Student: What is the target, and where does the binder sit?

Tutor: It is a DUF3575 domain-containing protein from Cytophagales, possibly just one domain. The site is a largely hydrophobic surface of strands and adjoining loops, met by the second and third helices of an 89-residue minibinder. All structures and effects on binding here are a model's predictions, not measurements.

Student: The target sequence is: MKKTGVLIGFIMMLMALQAQAQDYGTAVGLRLSPFWGASIKHFISGTDALEGIVHSRWHAFKVTGLWERHTPAFREPGLKFYYGAGAHLGATSGRYYNDSYYNRGRLILGIDGILGLEYTVQDASVPLSASLDWKPAFDLAPFAGFWGSELALSVRYTF

The starting binder is: QSLRERRRELRKALKKLEKKALKALIKALEDDDDDDDEDEDVYALFKAMPAYAIVQMAKLVLDNSNGKNGEAGLIIAEAFVDMVEDILN

Structure prediction before any mutation:
């Protein structure tokens, strides 16, 4: 008899029921992390969102895609903690990446983690959210490299 | 300048920038007689793709900000136009 499996299934069902509500479907806005960027976040369920980021960084242009799970934070309406992972693709101009001279442009590939806090305004007449996150990035090509200092402030129009 | 007029001007600018970004994207994807320039083609692609994406984001904000706090949406879209112009020009 597998009473443990039934209990785990019931607990998982209860957890799924608690994780139903997002504050908005889609949000688009600005992301500041030493450089200006653009961000879109779209919820695919009550807790999970996909985020796309377009930004420049030290002689490179990058796009980043992230999966993020959102959970209520500090029991405050509209305040969500989020964490997730993703990947980025980009290219350098070839001459000035990390203050080094290269003869050619290079493809940048890598993976990302993210940890953040988001507040969505609970007044429906004010369709805005703001977030602060830490997004560590690990370049896998052309050279392995770690970028652990990206902190970003974002403001998005929600709808 | 009125909010409606600013929105109209932004939509005109976005049409122009969308065409430019798409043209750049198509050019970056075309075969080159000189294969030695592959790294420049990759960089050109990763300029044109972000520019096109930001144009689409700006259009999405404009389409969804007509009523509530339309100025906030407009400010974000204006910043996106500036970003695209910096990328493509």
């Amino acid at each position: 008899m597998k009473k443990t499996g039934v209990l785990i299934g019931f607990i998982m069902m209860l957890m799924a029921l608690q994780a139903q509500a997002q504050d908005y479907g889609t949000a688009v806005g600005l992301r500041l992390s030493p450089f200006w960027g653009a961000s879109i976040k779209h919820f695919i369920s009550g807790t999970d969102a996909l985020e796309g980021i377009v930004h420049s960084r030290w002689h490179a242009f990058k796009v980043t895609g992230l999966w993020e799970r959102h959970t209520p934070a500090f029991r405050e309406p509209g305040l969500k903690f989020y964490y997730g992972a993703g990947a980025h693709l980009g290219a350098t101009s070839g001459r000035y990446y990390n203050d080094s001279y290269y003869n050619r442009g290079r493809l940048i590939l890598g993976i990302d983690g993210i940890l953040g806090l988001e507040y969505t305004v609970q007044d429906a007449s004010v369709p805005l959210s703001a977030s602060l996150d830490w997004k560590p990035a690990f370049d896998l090509a052309p050279f392995a490299g770690f970028w652990g200092s990206e902190l970003a402030l974002s403001v998005r129009y929600t709808f | 300048q009125s909010l409606r007029e600013r929105r109209r001007e932004l939509r005109k600018a976005l049409k122009k920038l969308e065409k430019k970004a798409l043209k750049a994207l198509i050019k970056a994807l075309e075969d080159d007689d000189d294969d030695d320039d592959e790294d420049e083609d990759v960089y050109a692609l990763f300029k044109a793709m972000p520019a096109y994406a930001i144009v689409q984001m700006a259009k999405l904000v404009l389409d969804n900000s007509n009523g509530k706090n339309g100025e906030a949406g407009l400010i974000i879209a204006e910043a996106f136009v500036d970003m695209v112009e910096d990328i493509l020009n």

What happens when we mutate the binder's Phe80 to Trp?

Tutor: The modelled interface deteriorates sharply. Phe80, in the third helix, lies against target Val28, Gly29, Leu30 and Ala38. With Trp the binder cannot be placed reliably, perhaps because the larger ring does not fit. We keep the starting design.

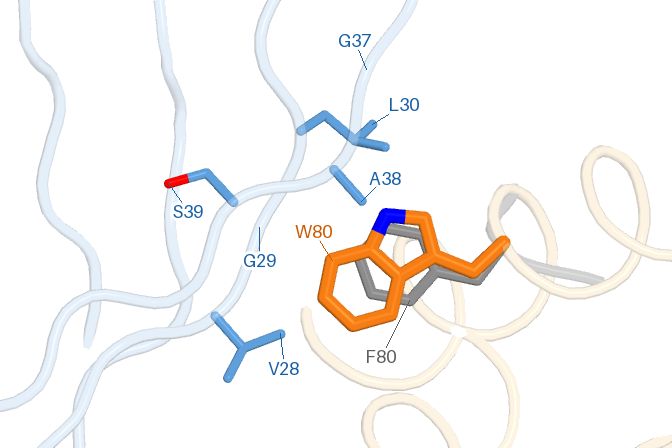
Phe80 to Trp laid onto the earlier pose near target Val28, Gly29, Leu30 and Ala38, with the old side chain gray, the new orange and target residues blue. These views use one predicted model apiece and draw its polar contacts as dashes; the text counts only contacts that most of the models share.

Student: And Arg6 to Met?

Tutor: The modelled interface improves, making this the running best. Neither side chain at this first-helix position keeps contact with the target. Binder Asn69 newly touches target Ser125, but the contacts don't explain the gain.

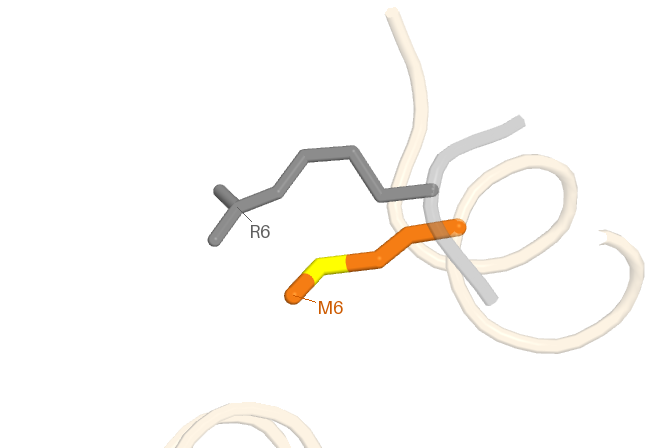
Arg6 to Met, with no target residue close enough to draw.

Student: What about Pro50 to Lys with Ala53 to Asn?

Tutor: The modelled interface holds level, so neither is kept. In the second helix, Lys50 retains proline's contacts with target Val54 and Phe61, reaches His55 and hydrogen-bonds to Ser56. Asn53 rests against Val54, which alanine only grazed. Losses elsewhere, including binder Ile87 against target Phe61, may offset this.

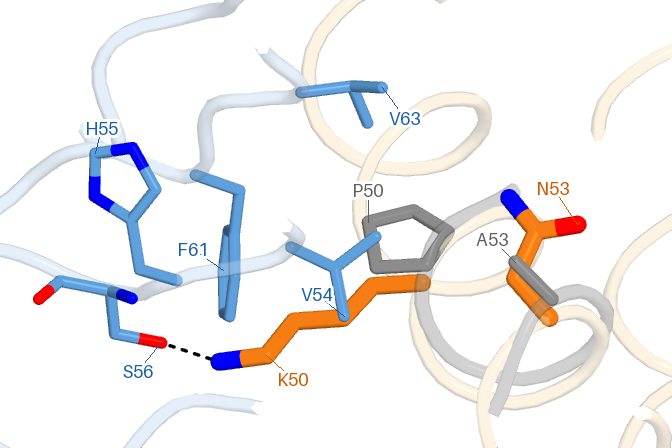
Pro50 to Lys and Ala53 to Asn, near target Val54, His55, Ser56 and Phe61.

Student: Asp39 to Glu together with Ala79 to Gly?

Tutor: The modelled interface deteriorates greatly, and both are dropped. Asp39 touched the target's loop at Gly105, and Ala79 met target Leu30; the mutant has no dependable placement. Glycine removes a methyl group and tends to loosen helices, but this pair cannot separate the two effects.

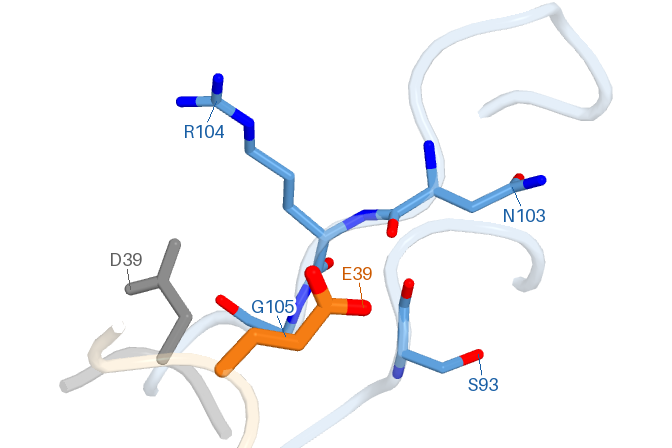
Asp39 to Glu laid onto the earlier pose, near target Arg104 and Gly105.

Student: How does Phe80 to Leu fare?

Tutor: It improves the modelled interface and joins Met6 in the running best. Leucine keeps only target Leu30 among the ring's partners, while binder Asp39 gains a salt bridge to target Arg104 and binder Val61 meets target Tyr157. Given the Trp result, less bulk here may let the binder settle better.

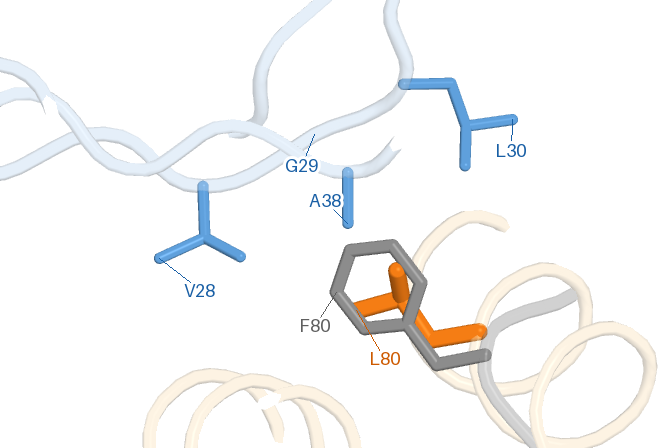
Phe80 to Leu, beside target Val28, Gly29, Leu30 and Ala38.

Student: Glu38 to Asp?

Tutor: The modelled interface is essentially unchanged, and Glu38 stays. This shortens a second-helix side chain while preserving its charge, and neither version engages the target consistently.

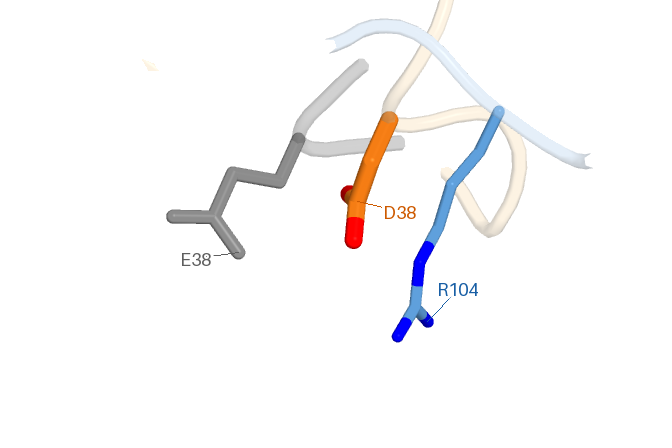
Glu38 to Asp, with target Arg104.

Student: What does Leu80 to Gln do?

Tutor: It leaves the modelled interface about where it was, so Leu80 remains. Glutamine trades packing against target Leu30 for a hydrogen bond to the backbone of target Gly29, and binder Met83 picks up Leu30. Size seems to matter more here than hydrophobicity.

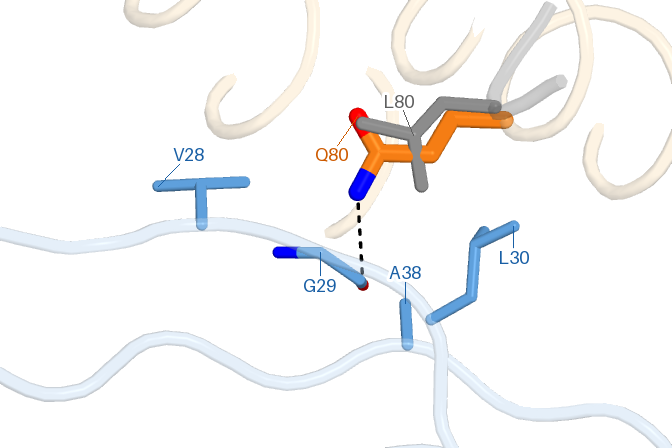
Leu80 to Gln, beside target Gly29 and Leu30.

Student: Pro50 to Ser with Asn64 to Ile?

Tutor: With these the modelled interface deteriorates, and neither is kept. Ser50 only brushes target Val54, where proline packed. Ile64 still meets target Phe159 but lacks asparagine's backbone hydrogen bond with target Tyr157. Either loss could be responsible.

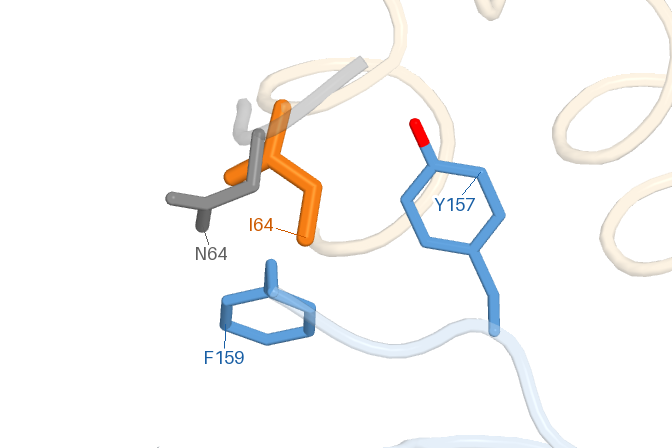
Asn64 to Ile, beside target Tyr157 and Phe159.

Student: And Asn69 to Ser?

Tutor: There is little change in the modelled interface, and we retain Asn69. In the loop between the contacting helices, serine still touches target Ser125 and Pro127 but loses the hydrogen bond to the backbone of target Ala124. That bond appears dispensable.

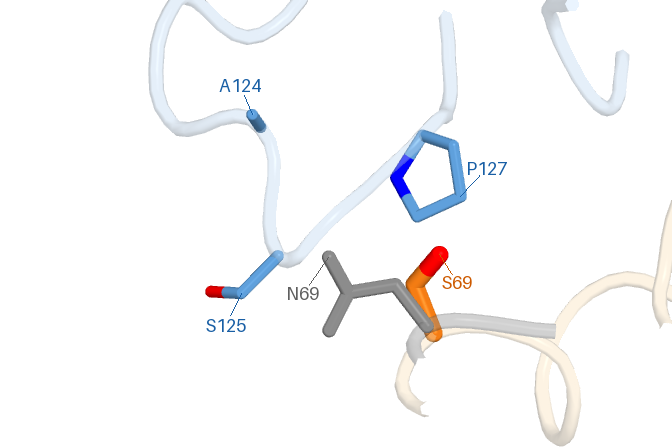
Asn69 to Ser, near target Ala124, Ser125 and Pro127.

Student: What about Asp37 to Ser with Met57 to Gln?

Tutor: The modelled interface deteriorates heavily, so both are discarded. Loop position 37 has no lasting target contact either way. Gln57 meets target Val28 and Ile40 just as methionine did. A polar amide between those greasy side chains could be costly, though neither mutation is tested alone.

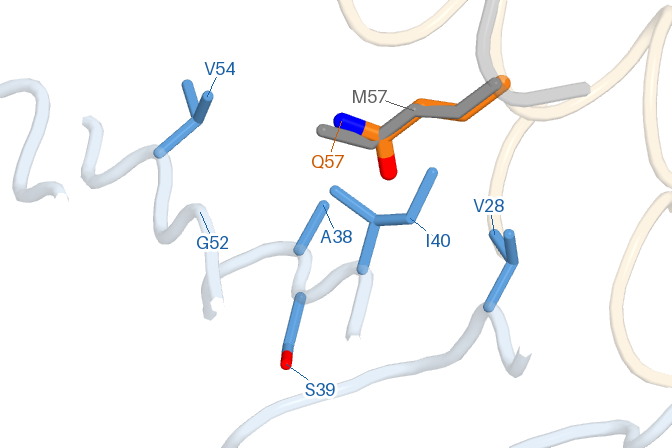
Met57 to Gln, near target Val28, Ala38, Ser39 and Ile40.

Student: Lys47 to Glu?

Tutor: The modelled interface stays much the same, and Lys47 is retained. Both side chains lean on target Phe61, presumably through their carbon stems, so the charge seems unimportant. Binder Tyr43 loses its contact with that ring without evident cost.

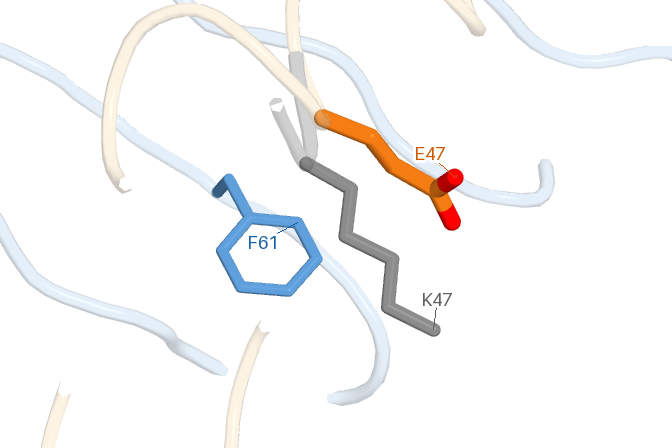
Lys47 to Glu, beside target Phe61.

Student: Asp39 to Glu with Pro50 to Asn?

Tutor: The modelled interface improves, and both enter the running best. Glu39 still lies against target Arg104 and Gly105, though the salt bridge is gone. Asn50 keeps target Val54, adds Phe61 and hydrogen-bonds to the backbone of His55. Binder Phe46 also reaches target Phe61.

Student: Which mutation deserves the credit?

Tutor: Neither is isolated. Replacing proline may ease the helix, but the Lys50 and Ser50 mutants also did that without a gain. Glu39's tolerance here does cast suspicion on Gly79 in the earlier pair.

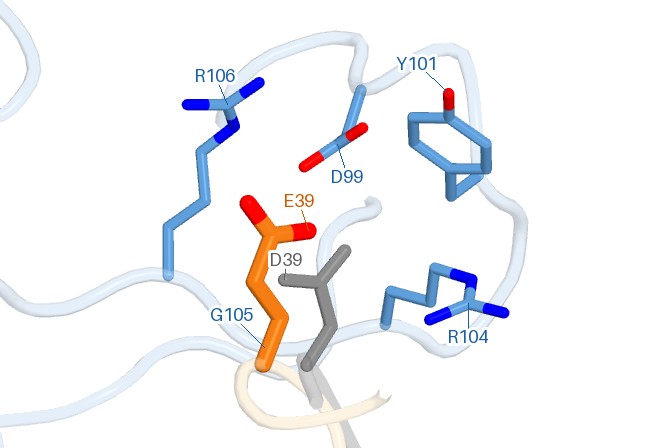
Asp39 to Glu, with the old binder laid onto the new pose, near target Arg104 and Gly105.

Student: How about Val42 to Ala with Ile76 to Met?

Tutor: The modelled interface neither improves nor deteriorates noticeably, so the running best stands. Position 42 switches from target Ala91 to Leu107. Met76 keeps isoleucine's contact with target Tyr157 and extends to Gly29, Leu30 and Arg156. Meanwhile, binder Phe46, Ser65 and Met83 each lose some packing.

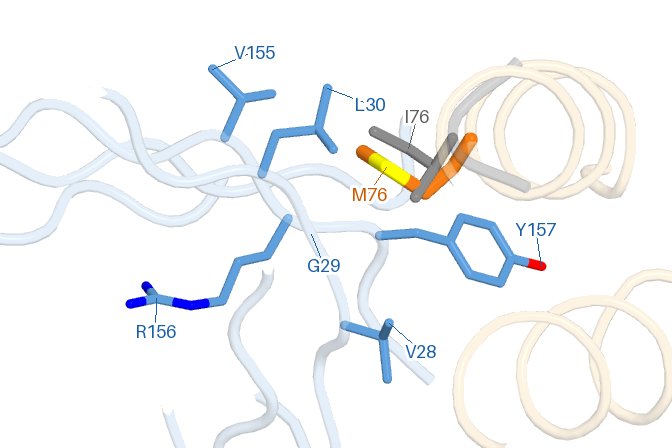
Ile76 to Met, near target Gly29, Leu30, Arg156 and Tyr157.

Student: And Val42 to Ala alone?

Tutor: Again the modelled interface holds steady, and Val42 stays. Alanine makes the same switch from target Ala91 to Leu107, and binder Tyr43 gains target Ala60. Either small hydrophobic residue seems adequate.

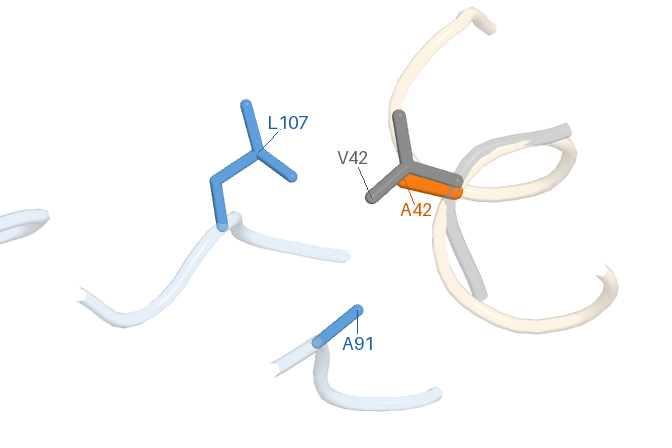
Val42 to Ala, near target Ala91 and Leu107.

Student: Gln56 to Tyr?

Tutor: This makes no real difference to the modelled interface and is not kept. Like glutamine, the ring finds no regular target partner from this second-helix position. Binder Glu39 loses touch with target Arg104, apparently harmlessly.

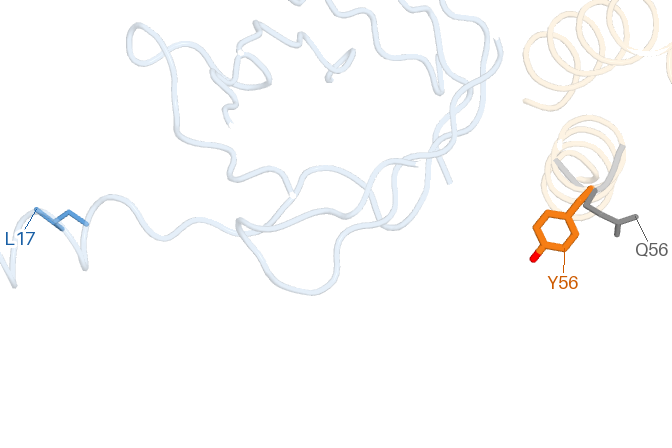
Gln56 to Tyr, with target Leu17.

Student: What about Ile76 to Met alone?

Tutor: The modelled interface comes out about even, so Ile76 remains. Methionine spreads from target Tyr157 to Gly29, Leu30, Val155 and Arg156, while binder Ser65 loses Tyr157. Touching more of the target need not strengthen predicted binding.

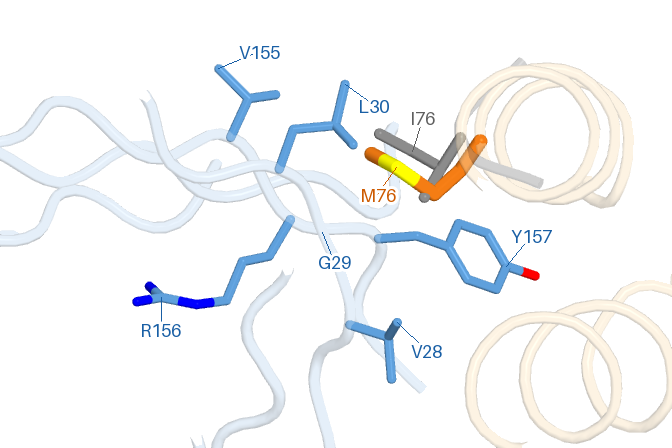
Ile76 to Met, among target Gly29, Leu30, Val155, Arg156 and Tyr157.

Student: Which design is best overall?

Tutor: The one carrying Arg6 to Met, Asp39 to Glu, Pro50 to Asn and Phe80 to Leu. Its modelled interface is confidently predicted and greatly improved over the start.

Its sequence is: QSLREMRRELRKALKKLEKKALKALIKALEDDDDDDDEEEDVYALFKAMNAYAIVQMAKLVLDNSNGKNGEAGLIIAEALVDMVEDILN

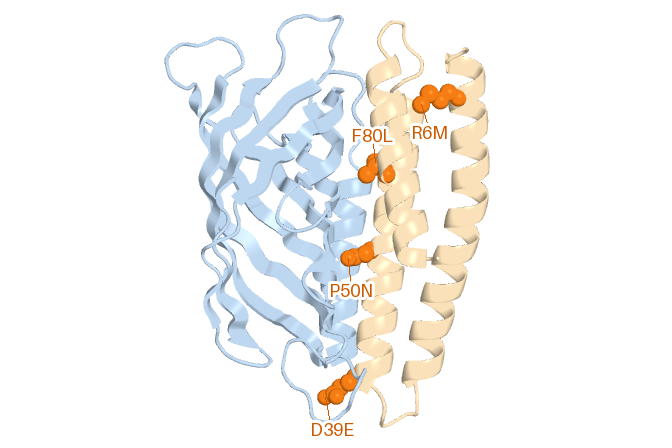
The final complex, with the target pale blue, the binder pale orange and side chains differing from the start as orange spheres.

Student: So what does this target want from a binder?

Tutor: The predictions favor broad, mostly hydrophobic packing along its strands. Binder Tyr43 and Phe46 cover the patch around target Phe61 and Ala91, while Ile54, Met57 and Val61 span target Val54, Ile40 and Val28. Binder Ala79, Leu80 and Met83 gather around target Leu30. Many of these are never varied, so their roles are inferred from contacts.

At binder position 80, the predictions prefer medium-sized Leu or Gln to an aromatic ring. They also favor Asn50 alongside Glu39, and Met6 for unclear reasons. Asn50 and Asn64 supply hydrogen bonds involving the backbone at target His55 and Tyr157. Positions 38, 42, 47, 56, 69 and 76 tolerate the replacements tried.

The clearest thing to avoid is Trp80. Gln57, Gly79 and Ile64 also warrant caution, although the modelled interface deteriorates with each only as part of a pair.